Our target was the helix-turn-helix type 11 domain-containing protein from Enterobacteriaceae.

Target sequence: MAPSPRSRSAERLVEIIIALHRNGSVNRRDLMQKFGITERTVYRDLQALSPIIEHDGKGRYQLLPTYQPCRCVHCPEANDKSSQG

Starting antibody Fv: VH: QVQLVQSGAEVKKPGSSVKVSCKASGYTFTSFSIHWVRQAPGQGLEWMGEIAISEGETDYNQRFKGRVTITADESTSTAYMELSSLRSEDTAVYYCARVWNMDTSGLGIWGQGTLVTVSS VL: DIVMTQTPLSLSVTPGQPASISCRSSQSLLNINVPTLLHWYLQKPGQSPQLLIYEVSNRASGVPDRFSGSGSGTDFTLKISRVEAEDVGVYYCMQQLQIPDTFGQGTKLEIK

Predicted starting complex, target first:
């Protein structure tokens, strides 16, 4: 069955989270181009993701520090993980 | 050059409908929303609604919901605003508008406006 | 609906003098994940509106640097450092954070 409009919105939000994990950040222009969506829809998505993202002040959005991979050099698990973007 | 060119002025009777067109050129039509804003004589600007063309989604100012229908035809790069059950209070200039570019939310591209006069 | 209230509604200014227009929203326009979607437009006599300032403080292309915008939350200001004859018209603030998008009532600027 074709997914409902609500299901498609949820799928897009998941893909944005994956992009944040892989690339470190996203911006409005890239989201509009990647998903073929308008400026209004991008702001709705970013508002929906507000619990886990922050604006960098320069038009990019990134995961809040608590949700980022560990960047500490004395974090052995972070150094051994192959979850790099 | 990015342009929005609107249909010509119309004179309508109360109770009828009007459909204003907004032809876009100079850009990828589906990449941006088209907004509709009206201005009664001597009065301020009033947002009526928008269409997110790529998704086919519309948002309306609730005070017009039920009377306003916003559509788009991708094959002609043209957006439409139809206002039904016209009243004399609907006499206004109707504008279509788009954000300036992908890096701004402000409405930077405006059509020339279409005067709709409703009189008995 | 977010109500946008402009003051003054009319302003008469001697050329070369500064002008200031206030815009207050009925709700905060702050959102930590969205720019503050507060914009300023000028509608010159007989013309379509034109974007002056977007997202509080950014001048649109071709807008002279004598125009500046500032503010946060609910209180926003447009300033013209030295009014010129070409600045005559009606100024509107607008919010796009919450549907319906809403404009202030307008501020008519005239030259004394």
């Amino acid at each position: 069955m074709a997914p409902s409009p609500r299901s498609r919105s949820a799928e897009r939000l998941v893909e944005i989270i994956i992009a944040l994990h892989r690339n470190g950040s996203v911006n409005r222009r890239d989201l509009m181009q990647k998903f073929g969506i308008t400026e209004r829809t991008v702001y709705r998505d970013l508002q929906a993701l507000s619990p886990i993202i922050e604006h960098d002040g320069k038009g990019r959005y990134q995961l809040l520090p608590t949700y980022q991979p560990c960047r500490c050099v004395h974090c052995p698990e972070a150094n051994d993980k192959s979850s790099q973007g | 050059q990015v342009q929005l060119v609107q249909s010509g002025a119309e004179v309508k009777k109360p109770g009828s409908s009007v459909k204003v067109s907004c032809k876009a050129s100079g850009y990828t039509f589906t990449s941006f929303s088209i907004h509709w804003v009206r201005q009664a004589p001597g009065q301020g600007l009033e947002w009526m609604g928008e269409i997110a063309i790529s998704e086919g989604e519309t948002d309306y100012n609730q005070r017009f919901k039920g009377r306003v229908t916003i559509t788009a035809d991708e094959s002609t790069s043209t957006a439409y605003m139809e206002l039904s059950s016209l009243r004399s209070e609907d006499t206004a200039v109707y504008y279509c508008a788009r954000v300036w570019n992908m890096d701004t939310s402000g409405l930077g591209i405006w059509g020339q406006g279409t005067l709709v006069t409703v009189s008995s | 609906d977010i109500v946008m209230t402009q003051t003054p509604l009319s302003l008469s200014v001697t050329p070369g003098q500064p002008a200031s227009i206030s815009c207050r929203s009925s709700q905060s326009l702050l959102n930590i994940n969205v720019p503050t979607l507060l914009h300023w437009y000028l509608q010159k006599p007989g013309q379509s509106p034109q974007l002056l300032i977007y997202e509080v403080s950014n001048r649109a292309s071709g807008v002279p640097d004598r125009f500046s915008g500032s503010g946060s939350g609910t209180d926003f200001t447009l300033k013209i450092s030295r009014v010129e004859a070409e600045d005559v018209g009606v100024y509107y603030c607008m919010q796009q954070l919450q549907i319906p998008d809403t404009f202030g009532q307008g501020t008519k600027l005239e030259i004394k």

Every structure and change in binding you will meet here was computed rather than measured.

The first variant paired H:S105N in CDR-H3 with L:N33H in CDR-L1. (H: and L: mark the heavy and light chains, each numbered sequentially; unprefixed residues are the target's.) The serine grazed R28 and Y43, while the asparagine rested on I53 and hydrogen-bonded through its backbone to Y61. The predicted effect on binding, judged against the start, was a reduction. No reliable pose emerged to explain why, and the start was kept.

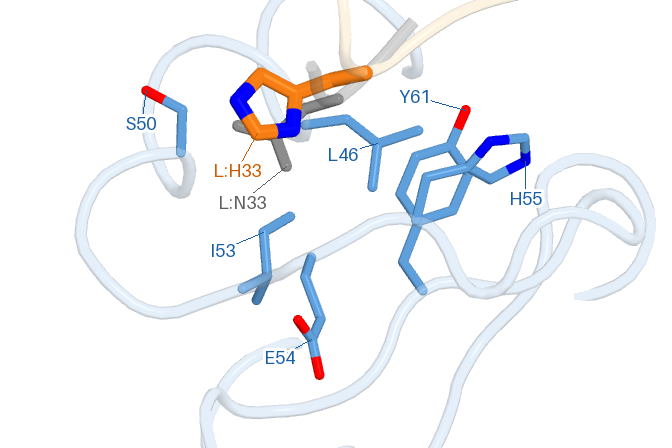
L:N33H near I53, H55 and Y61, with the old side chain gray, the new one orange and target residues blue. Dashes in these pictures mark polar contacts in a single prediction; only those that persist from model to model count as bonds in the text.

Next came H:S105V with L:N31H, whose CDR-L1 asparagine lay against Q47. With both included, the binder was expected to track the start closely. Valine met R28 and histidine kept Q47, while a backbone hydrogen bond appeared at E39 and another vanished at Y61, perhaps an even trade. Neither edit was kept.

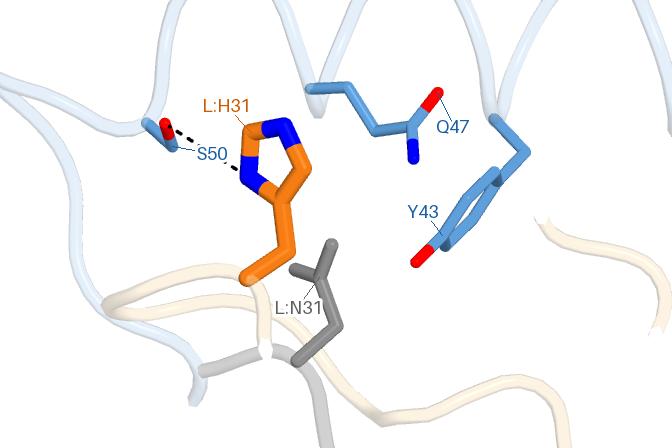
L:N31H beside Y43, Q47 and S50.

Now consider H:S33A in CDR-H1 with H:E57K in CDR-H2. The serine hydrogen-bonded to T38; the glutamate had no lasting partner. With these edits, modelled binding appeared enhanced, making this the best design so far. Alanine nestled against T38, whereas lysine brought a like charge near R44. That suggested a small nonpolar group suited the threonine, though neither edit was tested alone.

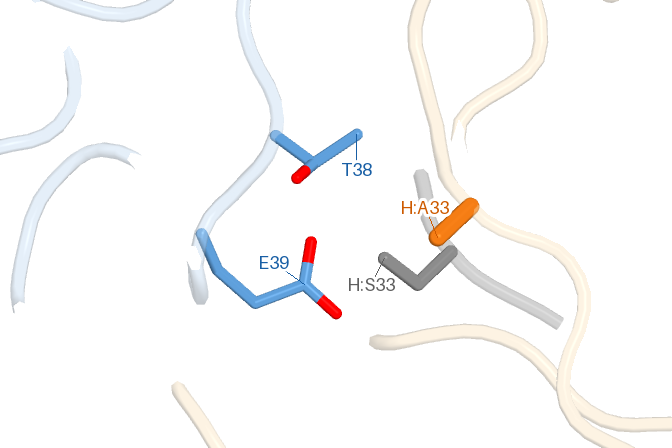
H:S33A beside T38 and E39.

On that background came H:F32Q, H:A33N and L:N33K. The two CDR-H1 residues touched M32 and T38 respectively, and L:N33 engaged I53, E54, H55 and Y61. This variant was predicted to bind far less strongly and was dropped. It had no dependable pose, so lost nonpolar packing in CDR-H1 was only a guess at the cause.

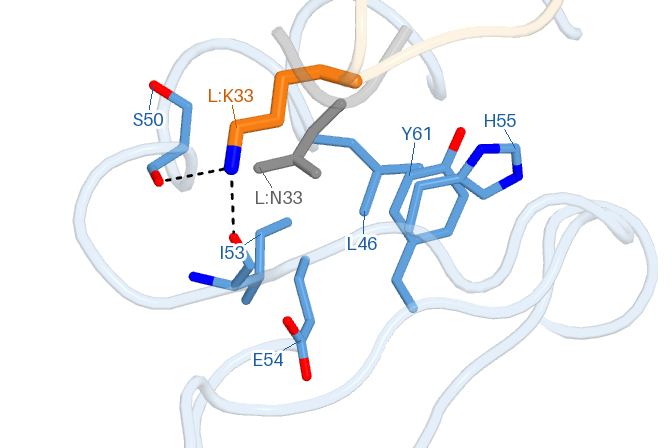
L:N33K near I53, E54, H55 and Y61.

Another variant replaced the same asparagine through L:N33R, alongside H:T104V in CDR-H3, where the threonine's backbone bonded to R28. The computed effect on binding was an improvement, and both edits were carried forward. Arginine hydrogen-bonded to the backbones of S50 and I53 and reached L64, and nearby L:N31 gained bonds to Y43 and Q47. Valine held no steady contact, so arginine's reach and hydrogen-bond donors offered a plausible, though unisolated, explanation.

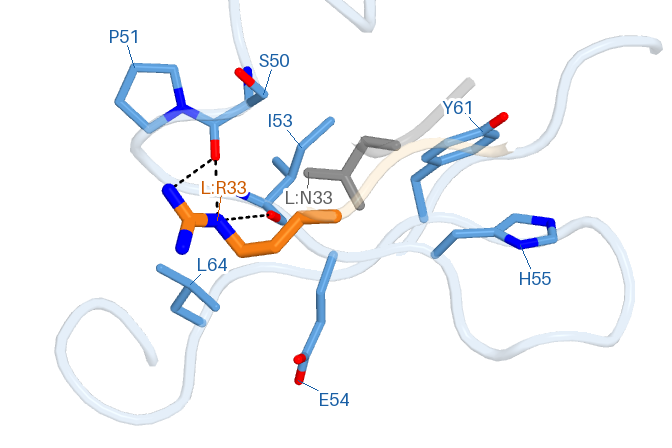
L:N33R among S50, I53, E54, H55 and L64.

Then came H:E50R in CDR-H2, H:S105G, and L:I99L in CDR-L3. The glutamate formed a salt bridge with R40, the isoleucine leaned on that same arginine, and the serine brushed R28. With these included, the binder was expected to fall far short of the best design so far, and they were discarded. No trustworthy pose resulted, but turning R40's acidic partner positive probably created repulsion.

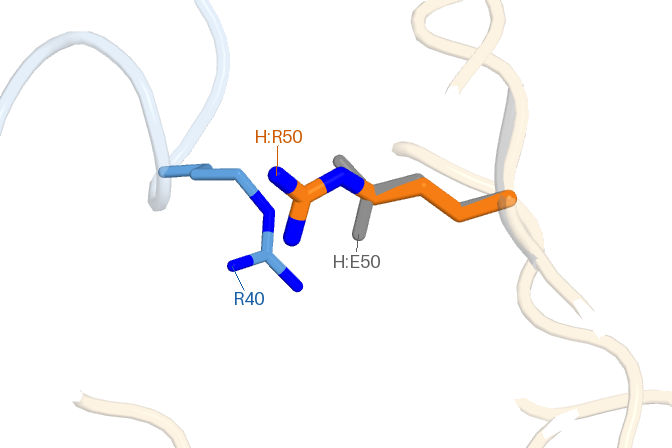
H:E50R beside R40, with the variant laid onto the earlier design's pose.

Take next H:F29S in CDR-H1 with H:M102P and H:D103E in CDR-H3. Phenylalanine had no stable target contact, methionine lay across R29, M32 and Q33, and aspartate touched R29. In the presence of these edits, predicted binding appeared enhanced, and all three were kept. Proline and glutamate both hydrogen-bonded through their backbones to R28, and proline's backbone also bonded to Y43, while serine stayed unengaged. Proline's rigid ring may have steadied the loop, but the credit belonged to the group.

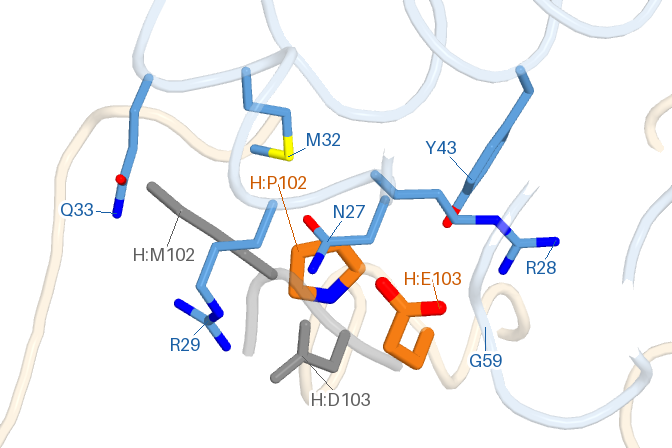
H:M102P and H:D103E near R28, R29, M32 and Y43.

What about H:F32Y with L:V34W? The phenylalanine touched M32, and the CDR-L1 valine sat against S50, I53 and Y61. This variant probably bound far less strongly, by prediction, and was set aside. Tyrosine retained M32, but tryptophan settled on Y43, L46, Q47 and Y61, and H:E103 lost its backbone bond to R28. The bulky indole may have disturbed the wider fit.

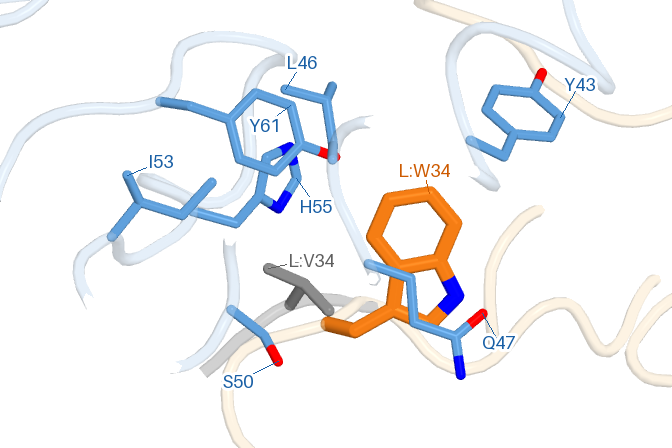
L:V34W among Y43, L46, Q47, S50, I53 and Y61.

H:D59K in CDR-H2 then accompanied L:I99L. The aspartate skimmed R40, which the isoleucine contacted more fully. Judged against the best design so far, the predicted effect was neutral, and neither was adopted. Both new side chains lay against R40. Charge reversal was apparently tolerable here, perhaps because this aspartate had no salt bridge to lose.

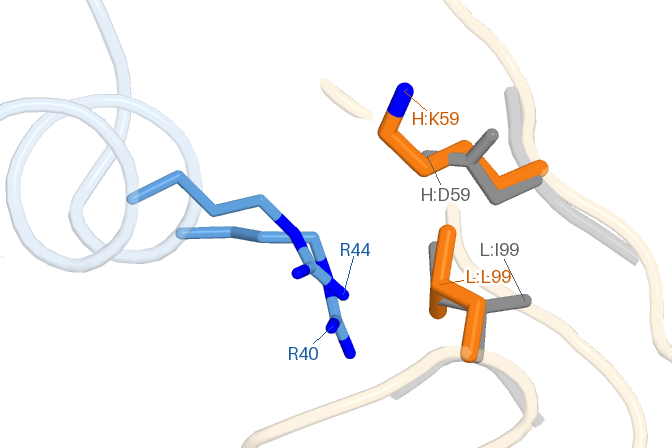
L:I99L and H:D59K near R40 and R44.

The next variant joined H:P102Y to L:Q96Y and L:D101W in CDR-L3. Proline engaged R28, R29, M32 and Y43, glutamine grazed R40, and aspartate formed a salt bridge with R40. Carrying these edits, the binder was expected to underperform by a wide margin, and they were rejected. The aromatic rings all found contacts, but proline's backbone bonds and the aspartate's bridge disappeared. Those losses likely mattered, even though H:D59 now paired with R40.

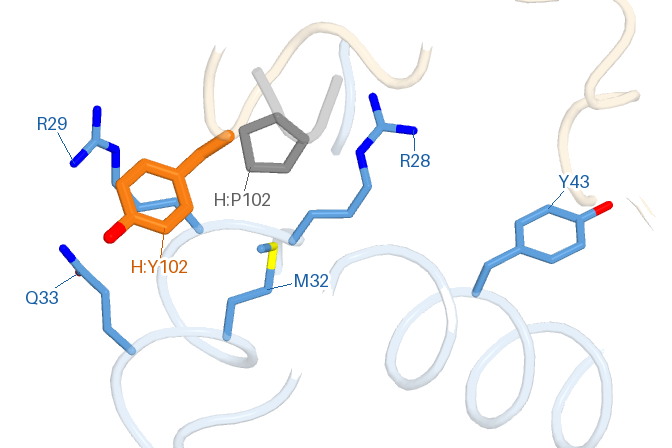
H:P102Y near R28, R29, M32, Q33 and Y43.

Turn now to H:N101S in CDR-H3 and L:L37N in CDR-L1. The asparagine only just reached R29; the leucine rested on Y43. With these edits, modelled binding appeared unaffected, so the best design so far stood. Each replacement kept its predecessor's contact, suggesting that this spot beside Y43 could accept a polar side chain of similar size.

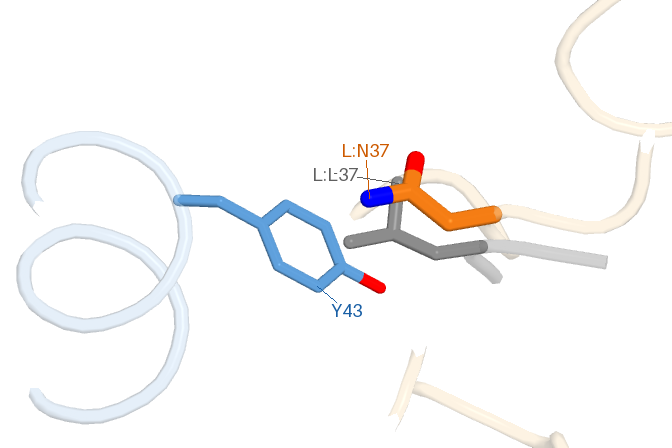
L:L37N beside Y43.

L:N31Y came with L:L97K in CDR-L3. The asparagine lay against Q47, which the leucine merely brushed. This variant was predicted to bind about as strongly and was not taken up. Both contacts persisted, and L:V34 also met Q47. Neither position seemed particular about its side chain.

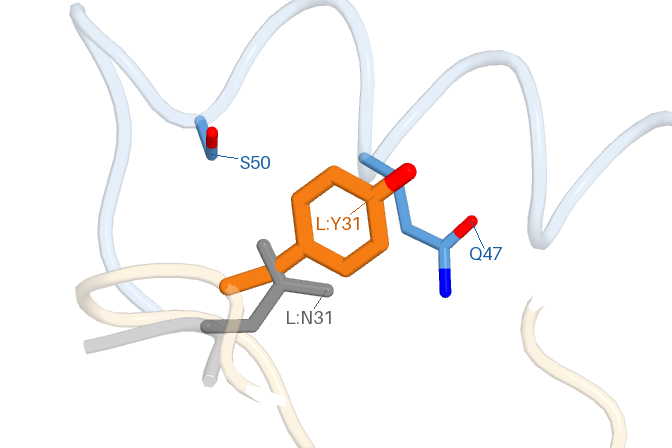
L:N31Y beside Q47 and S50.

Back in CDR-H3 came H:V99E, H:N101S and H:E103D. Valine sat against E39, asparagine skimmed R29, and glutamate held R28. The computed effect on binding was a large reduction, and the edits were abandoned. Aspartate gained a salt bridge with R29, but the new H:E99 faced E39, which lost its bond to H:A33. Repulsion between acids was the likeliest cause, since the other two residues had been tolerated earlier.

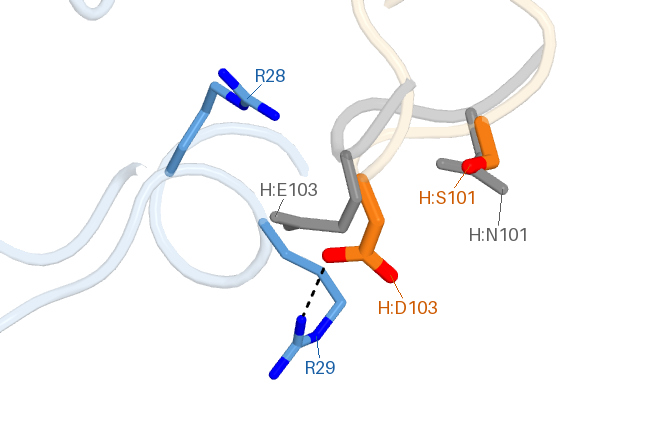
H:E103D and H:N101S near R28 and R29, with the old binder laid onto the new pose.

In CDR-L1, L:R33M was paired with L:P35Q. Arginine engaged S50, P51, E54, H55 and L64, and proline rested on H55 and Y61. With this pair included, the binder was expected to underperform the best design so far, which stayed. Glutamine hydrogen-bonded to Y61 and the backbone of Y43, but methionine found no lasting partner. Losing arginine's network probably outweighed the new bonds.

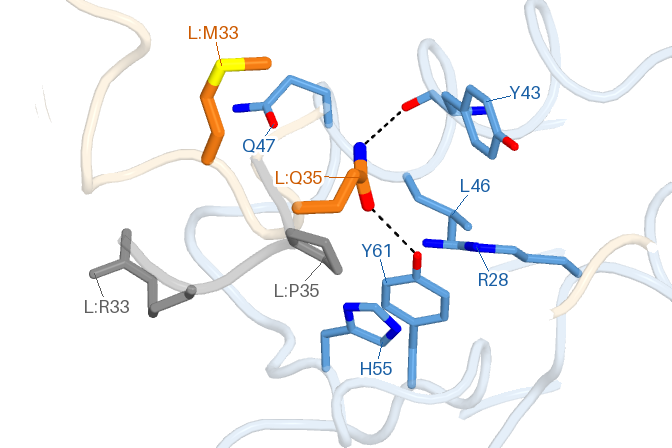
L:R33M and L:P35Q near Y43, H55 and Y61, with the old binder laid onto the new pose.

Then consider H:P102A with L:V34L. Proline's backbone bonded to R28 and Y43, while valine touched S50, I53 and Y61. With these edits, predicted binding appeared unchanged, and neither was retained. Alanine preserved the R28 bond, and leucine lay along Y43, L46, Q47 and S50. Modest aliphatic side chains apparently fitted both positions, so proline's rigidity did not seem essential.

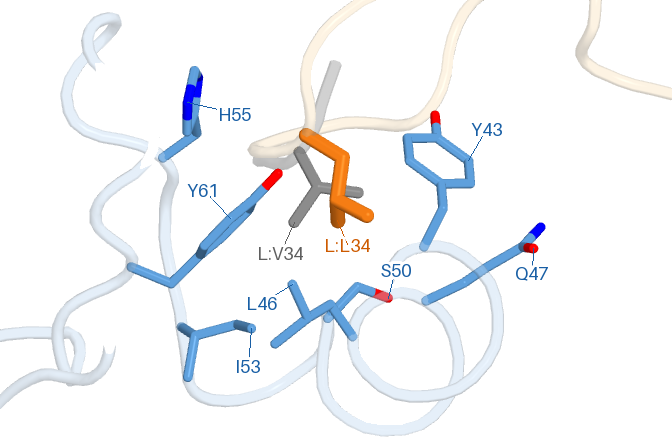
L:V34L among Y43, L46, Q47 and S50.

The best design overall thus carried H:F29S, H:S33A, H:E57K, H:M102P, H:D103E, H:T104V and L:N33R. It was predicted to bind far better than the start, with moderate confidence in its modelled interface.

Its sequence: VH: QVQLVQSGAEVKKPGSSVKVSCKASGYTSTSFAIHWVRQAPGQGLEWMGEIAISEGKTDYNQRFKGRVTITADESTSTAYMELSSLRSEDTAVYYCARVWNPEVSGLGIWGQGTLVTVSS VL: DIVMTQTPLSLSVTPGQPASISCRSSQSLLNIRVPTLLHWYLQKPGQSPQLLIYEVSNRASGVPDRFSGSGSGTDFTLKISRVEAEDVGVYYCMQQLQIPDTFGQGTKLEIK

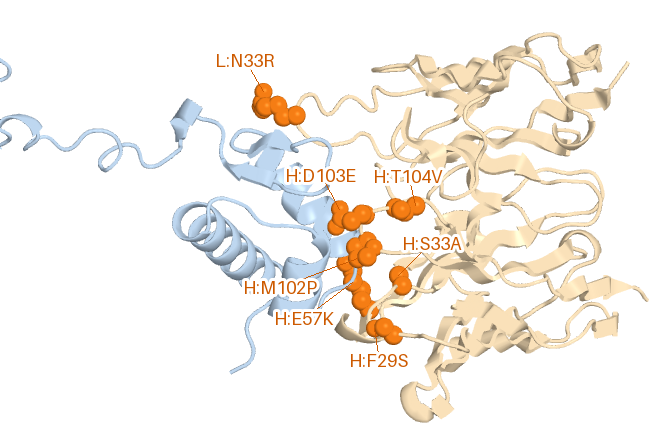
The final complex, with the target pale blue, the binder pale orange and side chains that differ from the start as orange spheres.

So what did this target want? The predictions favored acids facing its arginines: H:E50 and L:D101 at R40, and L:E55 at R28. Around T38 and E39 they favored small nonpolar residues, H:A33, H:A52 and H:V99, with H:E55 hydrogen-bonding to T38 and T41. They also favored compact proline or alanine at H:102, presenting the loop's backbone to R28, a long hydrogen-bonding arginine at L:33, and valine or leucine at L:34.

What to avoid was less certain, because edits always came in groups. Still, the predictions went against variants that put a positive charge at H:50 or an acid against E39, gave up the arginine at L:33, or placed large aromatic rings at L:34, H:102 or L:101.